Engineer: The target is a bacterial DUF3553 domain-containing protein: MREEIRKLYLSVGEVVVHLRHPEWGQGRVVEEMNSIIPGGISIIRIEFRYAGRRAFDNNLESLMCCYHAGVRRLG

The starting antibody Fv, numbered sequentially along each chain, is: VH: QVQLLESGGGLVQPGRSLRLSCAASGFTDYEYPTHWVRQPPGKGLEWVSGSLELIGLTVYADSVKGRFTISRDSAKNSLHLQMNSLRVEDTALYYCAKAGLYSKDEPEPGPDSYIWGQGTMVTVSS VL: AIRMTQSPSSLSASVGDRVTITCRASQSISKYLNWYQQKPGKAPNLLIYAASSLASGVPSRFSGSGSGTDFTLTISSLQPEDFATYYCQQHRNYPYTFGGGTKVEIK

The predicted pose of the binder on its target:
């Protein structure tokens, strides 16, 4: 099992909203995927009630991280 | 098995353009992060650009920014590097490379999770 | 851009020798460092990722260590197939950058 060295925002099972897309409804993190080559990318998939599955950058050290895009935990 | 094949290299004069292609075969349905890496003859490796269409990522090395553009042709399952305003210092063997994405719960990356092509040679000379 | 300084640029060694190659980053890259092996006329192969994790199929004589700015690749007992050029690469920040390479030659 690989140890994750990145500072990650969300984990599978967490419930979220997207502040810039309230029309999507609640989302739930359903998948977490990583790459080991250049980019050090950490991707999550979130299933939104009205918008289906969408992929997001999960690395808090990335300017593209979904946290900066407006994705927030609900409790 | 997954294989990558670069093409489109050749000999061109400074200021001209070339378009490189990276075609994947045996490729799974997953989108992979993809990078272009170059190596001048007898010299070390230099990262050129990278993309992951899944999240809209496209990034370039400072030495090529504004001159090189990466794009994907999903119908042909190929990645392209458009190289404009070529300079002598762009002379190199150009590789494309892909890494798979892996789940947190999956074991070590297998052979399919990190692949380089054989490279295509670009020579920029008067 | 993060500069990667790799040393030595070349070394000569015999089969069975312990070989150590170092890589230094101009700023902290945590553990976002890969090591590659490249033989003449071939594409690079990944040896080590995340500073210390062996890629699939890589022999256990290869090991990596370090965090922050200072990193080491070690070959515990050099084999004939290990004569190659080795590169480190940081993937903490764009643009990603490689070290200058270390050519390991037969003595």
């Amino acid at each position: 099992m690989r140890e994750e060295i990145r500072k990650l925002y969300l984990s599978v099972g967490e419930v979220v909203v997207h502040l810039r897309h309230p029309e999507w409804g609640q989302g739930r993190v359903v998948e977490e995927m990583n790459s080991i080559i250049p980019g050090g990318i950490s991707i999550i998939r979130i299933e939104f009630r009205y918008a289906g599955r969408r992929a997001f950058d999960n690395n808090l050290e990335s300017l593209m991280c979904c946290y900066h895009a407006g994705v927030r935990r609900l409790g | 098995q997954v294989q990558l094949l670069e093409s489109g290299g050749g000999l061109v004069q400074p200021g001209r353009s070339l378009r490189l292609s990276c075609a994947a075969s045996g490729f799974t349905d997953y989108e992979y992060p993809t990078h272009w890496v170059r190596q001048p003859p007898g010299k070390g490796l230099e990262w050129v650009s990278g993309s992951l269409e899944l999240i809209g990522l496209t990034v370039y090395a400072d030495s090529v920014k504004g001159r090189f553009t990466i794009s994907r042709d999903s119908a042909k399952n190929s990645l392209h590097l458009q190289m404009n305003s070529l300079r002598v210092e762009d002379t190199a063997l150009y590789y494309c490379a892909k890494a798979g994405l892996y789940s947190k719960d999956e074991p070590e990356p297998g052979p399919d999770s990190y692949i380089w092509g054989q490279g295509t040679m670009v020579t920029v000379s008067s | 851009a993060i500069r990667m300084t790799q040393s030595p640029s070349s070394l000569s060694a015999s089969v069975g020798d312990r070989v150590t190659i170092t890589c230094r980053a101009s700023q902290s890259i945590s553990k976002y460092l890969n090591w590659y092996q490249q033989k003449p006329g071939k594409a690079p192969n990944l040896l080590i990722y995340a500073a210390s994790s062996l890629a699939s199929g890589v022999p256990s004589r290869f090991s990596g260590s370090g965090s922050g700015t200072d990193f080491t690749l070690t070959i515990s007992s050099l084999q004939p197939e290990d004569f190659a050029t080795y590169y480190c690469q940081q993937h903490r920040n764009y643009p990603y950058t490689f070290g200058g390479g270390t050519k390991v030659e037969i003595k």

Analyst: All structures and binding effects here are computed, not measured.

Engineer: What does light-chain H91R, in CDR-L3, do?

Analyst: The starting design has no reliable pose, so the histidine's contacts are unknown. The variant ranks worse and cannot be placed either, leaving no structural explanation. The start remains the parent sequence, the one each step builds on.

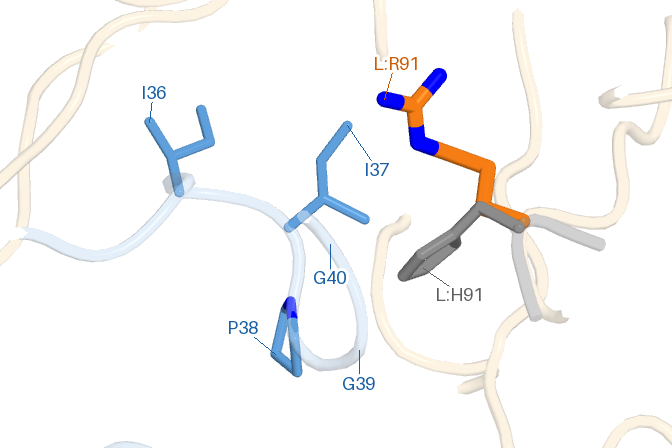
Light-chain H91R with target I36 through G40, showing the old side chain in gray, the new in orange and target residues in blue. Each close-up shows one of several predicted models, with close polar atoms joined by dashes; the text follows the consensus of the predictions, so the two can differ.

Engineer: And heavy-chain L54I, in CDR-H2?

Analyst: The leucine's partners are likewise unknown. Predicted affinity stays about level, and the mutation is dropped. Moving the branch point of this hydrophobic side chain does not settle the pose by itself.

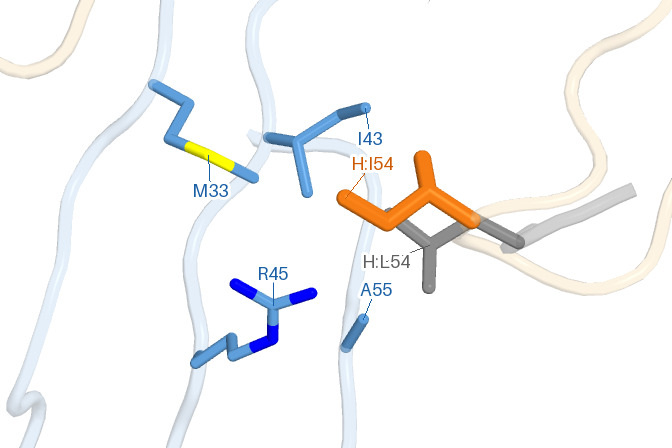
Heavy-chain L54I with target M33, I43, R45 and A55.

Engineer: What if heavy-chain L54I and light-chain H91R come together with heavy-chain G100K and Y114D in CDR-H3?

Analyst: None of the old residues has assignable contacts. Computed binding goes up, and this becomes the parent sequence.

A pose now emerges. Heavy-chain I54 rests against target I43 and A55, a good hydrophobic match. Heavy-chain K100 grazes target N34, S35 and I36, heavy-chain D114 meets target I37, and light-chain R91 lies against target G39. Neither L54I nor H91R helps alone, so the gain probably involves the CDR-H3 mutations or the combination.

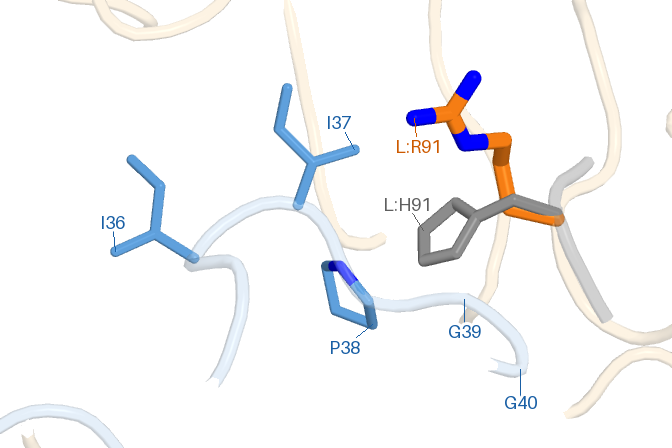
Light-chain H91R with target I36, I37, P38, G39 and G40.

Engineer: How about reversing a charge in CDR-H3 with heavy-chain E108K?

Analyst: The glutamate only brushes target R2. The variant ranks about the same and is not kept. Lysine finds no lasting partner, and there is apparently little to lose in so marginal a contact.

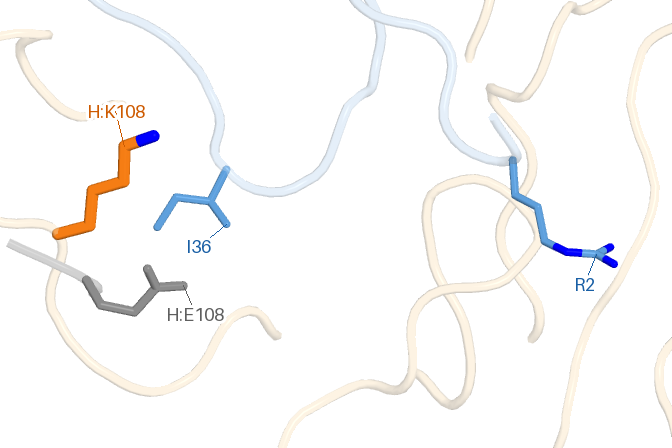
Heavy-chain E108K with target R2 and I36.

Engineer: What happens with heavy-chain L57K, in CDR-H2?

Analyst: The leucine sits against target M64. Predicted affinity falls, so leucine stays. The variant's pose is uncertain, but a charged lysine plausibly makes a poorer neighbor for the nonpolar methionine.

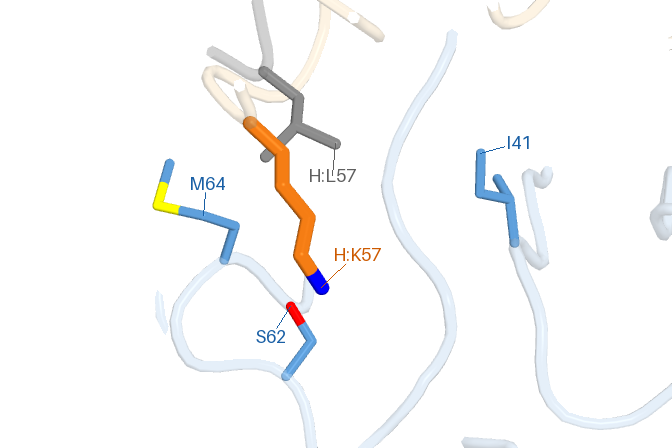
Heavy-chain L57K with target I41, S62 and M64.

Engineer: This step combines heavy-chain I55L, G56D and Y102S with light-chain Y32R. How does it fare?

Analyst: In CDR-H2, I55 contacts target I43, A55 and F56, while G56 skims target M64. In CDR-H3, Y102 pairs backbones with target N34 and leans on target I36. In CDR-L1, Y32 hydrogen-bonds to the backbone of target I5 and covers target I5, R6 and P38.

The combination ranks worse and is discarded. It has no dependable pose. Losing the broad tyrosine rings may cost packing, though no single mutation can be blamed.

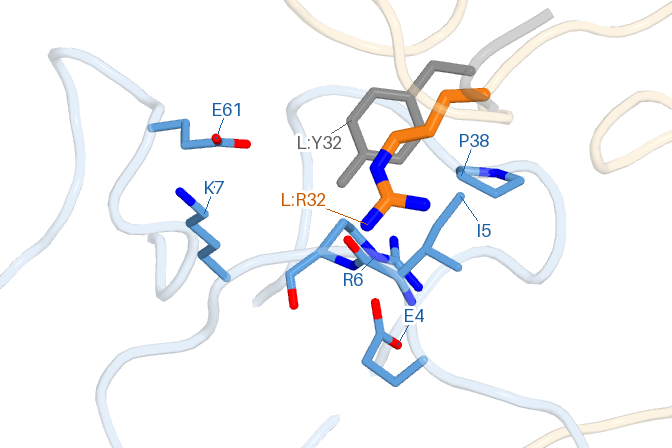
Light-chain Y32R, laid onto the earlier design's pose, with target I5, R6, P38 and E61.

Engineer: What about heavy-chain S103M and K104N with light-chain N34V and Y96S?

Analyst: In CDR-H3, S103 makes a backbone hydrogen bond to target R2, and K104 lies against target E32. Light-chain N34, in CDR-L1, grazes target I37, and light-chain Y96, in CDR-L3, brushes target G39, G40 and I41.

Computed binding goes down sharply, and the parent sequence stands. The variant cannot be placed reliably. Removing a positive charge beside target E32 is one possible cause among several.

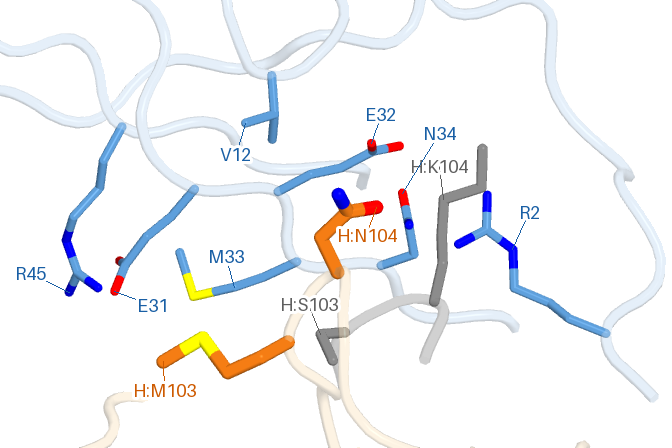
Heavy-chain K104N and S103M with target R2, E31, E32, M33 and N34.

Engineer: And heavy-chain P33G with heavy-chain L52R?

Analyst: P33, in CDR-H1, touches target I41, and L52, in CDR-H2, touches target I41 and I43. The pair ranks far worse and is dropped. No clear pose remains. Glycine removes the proline ring and arginine brings charge to a greasy patch, so either could spoil the fit.

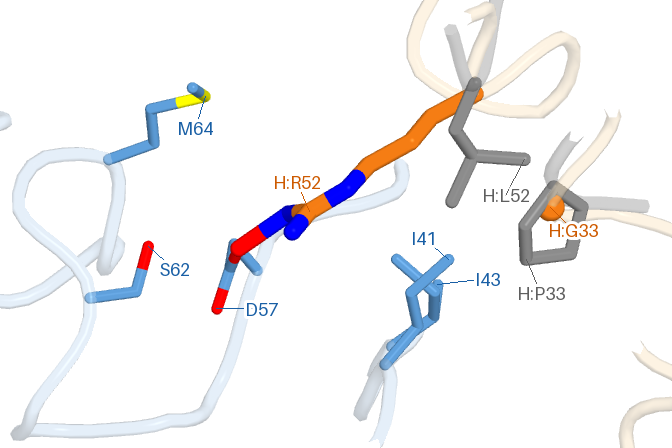
Heavy-chain L52R and P33G with target I41, I43, D57, S62 and M64.

Engineer: What does heavy-chain I55G do alone?

Analyst: This CDR-H2 isoleucine nestles against target I43, A55 and F56. Predicted affinity falls, so it is retained. The pose becomes uncertain, probably because glycine has no side chain to cover that hydrophobic strand surface.

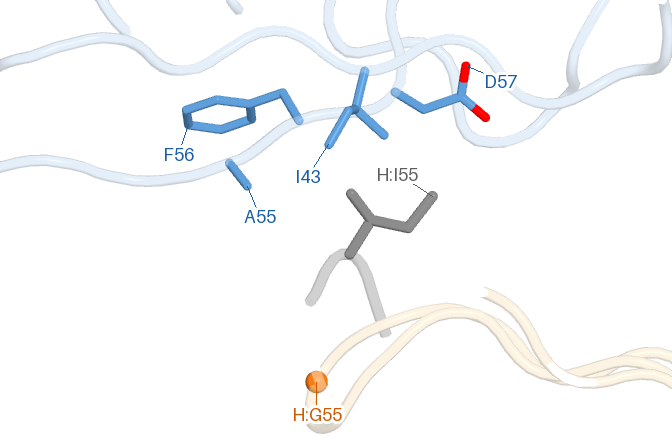
Heavy-chain I55G, laid onto the earlier design's pose, with target I43, A55, F56 and D57.

Engineer: How about heavy-chain S113N, in CDR-H3?

Analyst: The serine lies against target I36. Computed binding is essentially unchanged, and the parent sequence keeps serine. Asparagine just reaches target I37, while light-chain Y49 gains a hydrogen bond to target R2. These shifts may offset each other.

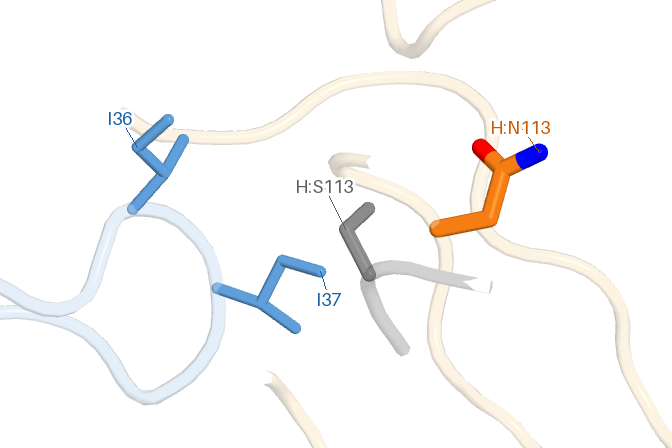
Heavy-chain S113N with target I36 and I37.

Engineer: What comes of heavy-chain L52I together with heavy-chain A99I?

Analyst: L52 contacts target I41 and I43, while A99, in CDR-H3, hardly reaches target S35. Predicted affinity rises, and both mutations enter the parent sequence.

Heavy-chain I52 holds on to target I41, and the larger I99 fits against target S35 and I41. Elsewhere, heavy-chain E108 gains a salt bridge and light-chain Y49 a hydrogen bond to target R2, and light-chain Y32 settles against target G39. Fuller hydrophobic packing around target I41 is a likely reason, though the mutations' contributions cannot be separated.

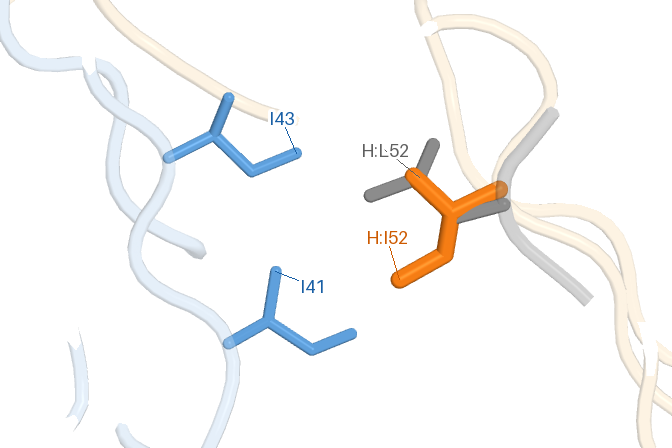
Heavy-chain L52I with target I41 and I43.

Engineer: What about heavy-chain E106D and S113T with light-chain K31R and R91K?

Analyst: In CDR-H3, E106 has no stable partner and S113 now grazes target I37. Light-chain K31, in CDR-L1, brushes target I5, and light-chain R91 pairs backbones with target G40. This step ranks worse and is not kept.

Locally, little changes: light-chain K91 preserves the backbone bond, and light-chain R31 sits more fully on target I5. Light-chain Y32 even gains a hydrogen bond to target E61. However, heavy-chain K104 and E108 lose their salt bridges to target E32 and R2, respectively, so the cost of these conservative swaps may be indirect.

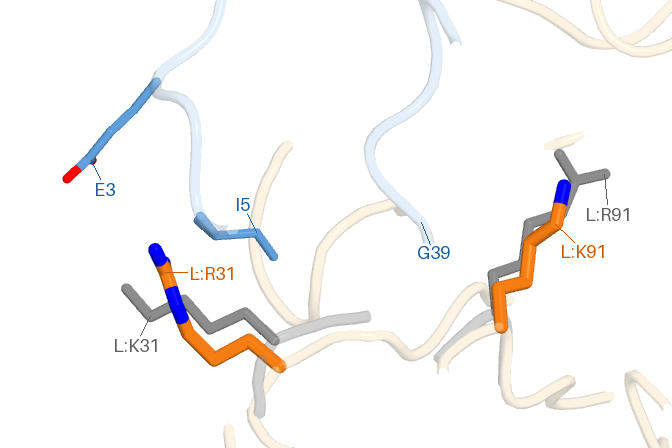
Light-chain R91K and K31R with target E3, I5 and G39.

Engineer: And heavy-chain Y102H and S113L with light-chain K31F and Y32L?

Analyst: Heavy-chain Y102 runs along target N34 to I36, and heavy-chain S113 skims target I37. Light-chain K31 grazes target I5, while light-chain Y32 contacts target I5, R6 and G39 and hydrogen-bonds to the backbone of the first two. Predicted affinity falls steeply, so the parent sequence is unchanged.

Heavy-chain H102 keeps the backbone bond to target N34, but its packing shrinks to target I36, and heavy-chain L113 has no steady partner. Light-chain F31 reaches target R2, I5 and P38. Light-chain L32 still meets target I5 and G39 but loses the hydrogen bonds. Other contacts shift too, including loss of the heavy-chain E108 salt bridge. The tyrosines may supply something that added hydrophobic contact cannot replace.

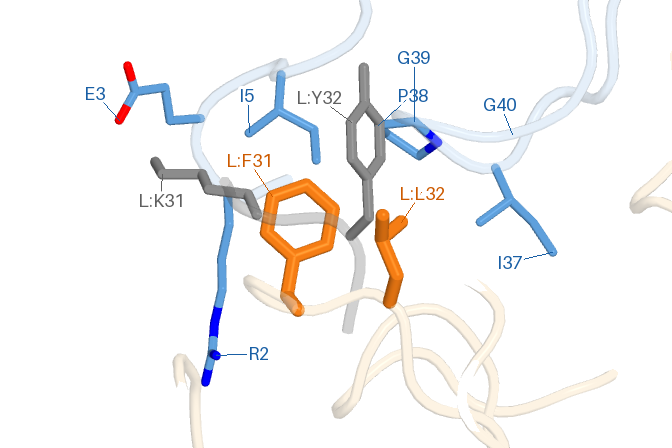
Light-chain Y32L and K31F with target R2, I5, P38 and G39.

Engineer: How do heavy-chain I54M, I55F and Y102N fare with light-chain Y96R?

Analyst: The isoleucines together cover target I43, A55 and F56. Heavy-chain Y102 lines target N34 to I36, and light-chain Y96 rests on target I41. The variant ranks far worse and is set aside. Its pose is unresolved, but reshaped CDR-H2 side chains, a lost ring or a charge beside target I41 could each contribute.

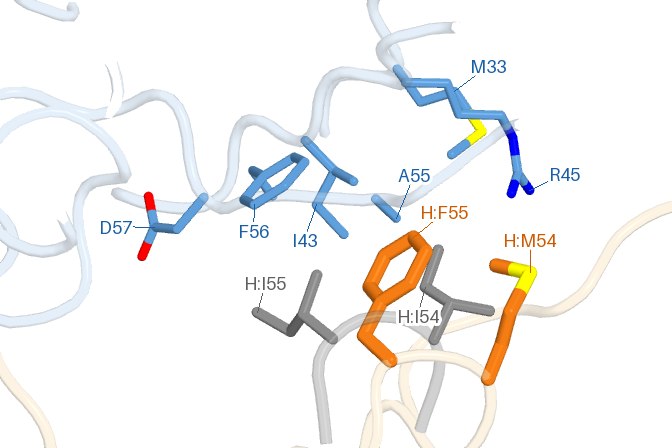
Heavy-chain I55F and I54M, laid onto the earlier design's pose, with target I43, A55, F56 and D57.

Engineer: What about heavy-chain I54L, L101H and D114E with light-chain R92Y?

Analyst: Heavy-chain I54 meets target I43 and A55. In CDR-H3, L101 lies along target M33 to S35, and D114 touches target I37. In CDR-L3, R92 forms a salt bridge with target E61.

Computed binding goes down a long way, and none is kept. No trustworthy pose results. Tyrosine cannot make that salt bridge, and histidine is more polar than leucine, but either explanation is tentative.

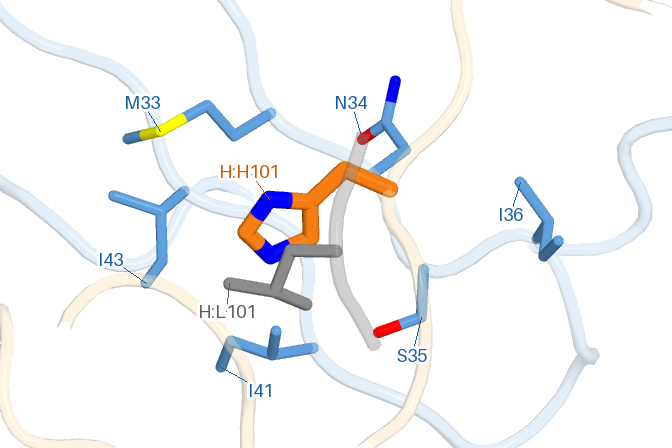
Heavy-chain L101H with target M33 through I36, I41 and I43.

Engineer: What does heavy-chain E108K do on the current parent sequence?

Analyst: Here the glutamate lies against target R2 and forms a salt bridge with it. Predicted affinity rises, and the mutation is carried forward.

Lysine only brushes target I36. The salt bridge is gone, as are the contact of heavy-chain I99 with target S35 and the hydrogen bond from light-chain Y49 to target R2. The contacts do not explain the gain. Since the same mutation is neutral in the earlier step, its effect appears to depend on the surrounding sequence.

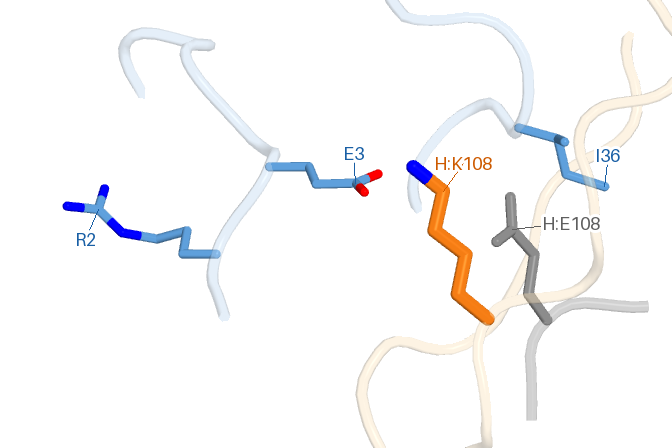
Heavy-chain E108K with target R2, E3 and I36.

Engineer: And heavy-chain D114Y, which restores the starting residue?

Analyst: The aspartate now only grazes target I37. The reversion ranks worse, so aspartate stays.

Tyrosine makes no lasting target contact. Heavy-chain K100 loses its backbone bond and packing with target I36, and heavy-chain I55 loses target D57, although heavy-chain L101 gains target I41 and light-chain Y32 bonds to target E61. Aspartate may help by supporting the shape of CDR-H3.

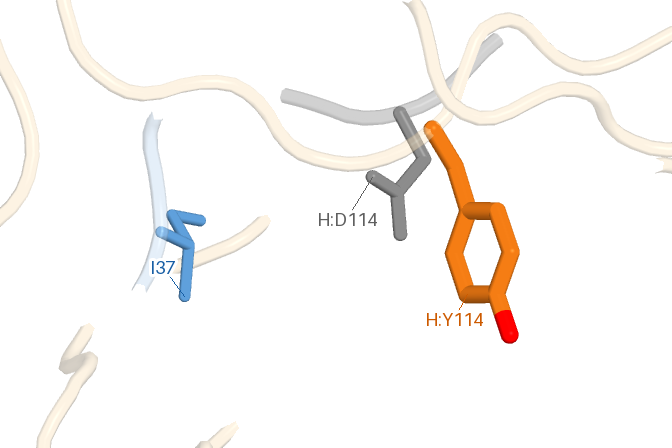
Heavy-chain D114Y with target I37.

Engineer: Which design is best overall?

Analyst: The one carrying heavy-chain L52I, L54I, A99I, G100K, E108K and Y114D with light-chain H91R. It ranks far better than the start, and its predicted interface is moderately confident.

Its sequence is: VH: QVQLLESGGGLVQPGRSLRLSCAASGFTDYEYPTHWVRQPPGKGLEWVSGSIEIIGLTVYADSVKGRFTISRDSAKNSLHLQMNSLRVEDTALYYCAKIKLYSKDEPKPGPDSDIWGQGTMVTVSS VL: AIRMTQSPSSLSASVGDRVTITCRASQSISKYLNWYQQKPGKAPNLLIYAASSLASGVPSRFSGSGSGTDFTLTISSLQPEDFATYYCQQRRNYPYTFGGGTKVEIK

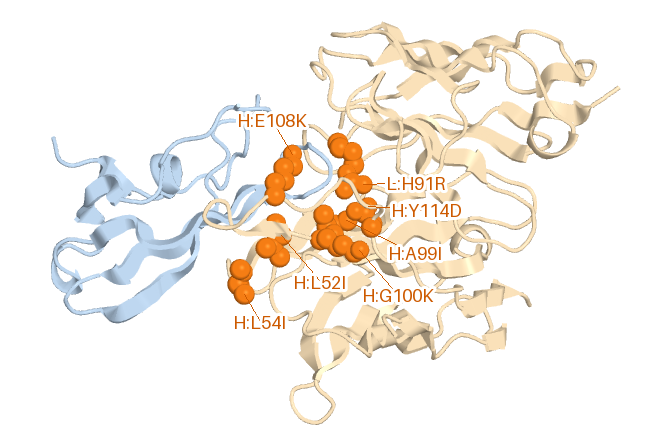
The whole final complex, with the target pale blue, the binder pale orange and side chains that differ from the start as orange spheres.

Engineer: What does this target want from a binder?

Analyst: The predictions favor nonpolar cover for target I41, I43, A55 and F56, supplied by heavy-chain P33, I52, I54 and I55 and light-chain Y94 and Y96. They also favor a CDR-H3 that runs along target E32 to I36, with backbone hydrogen bonds from heavy-chain K100, Y102 and K104 and packing from heavy-chain L101 and Y102. Aspartate at heavy-chain 114 and, in this background, lysine at 108 are preferred despite little direct contact.

On the light-chain side, Y32 offers a ring and hydrogen bonding to target I5 and R6, L46 and Y49 cover target I37, and R91 pairs backbones with target G40. Salt bridges join light-chain R92 to target E61 and heavy-chain E31 to target R45.

The predictions disfavor putting charge or glycine in place of the hydrophobic CDR-H2 residues. They also argue against replacing the interface tyrosines, though that evidence comes only from combined mutations.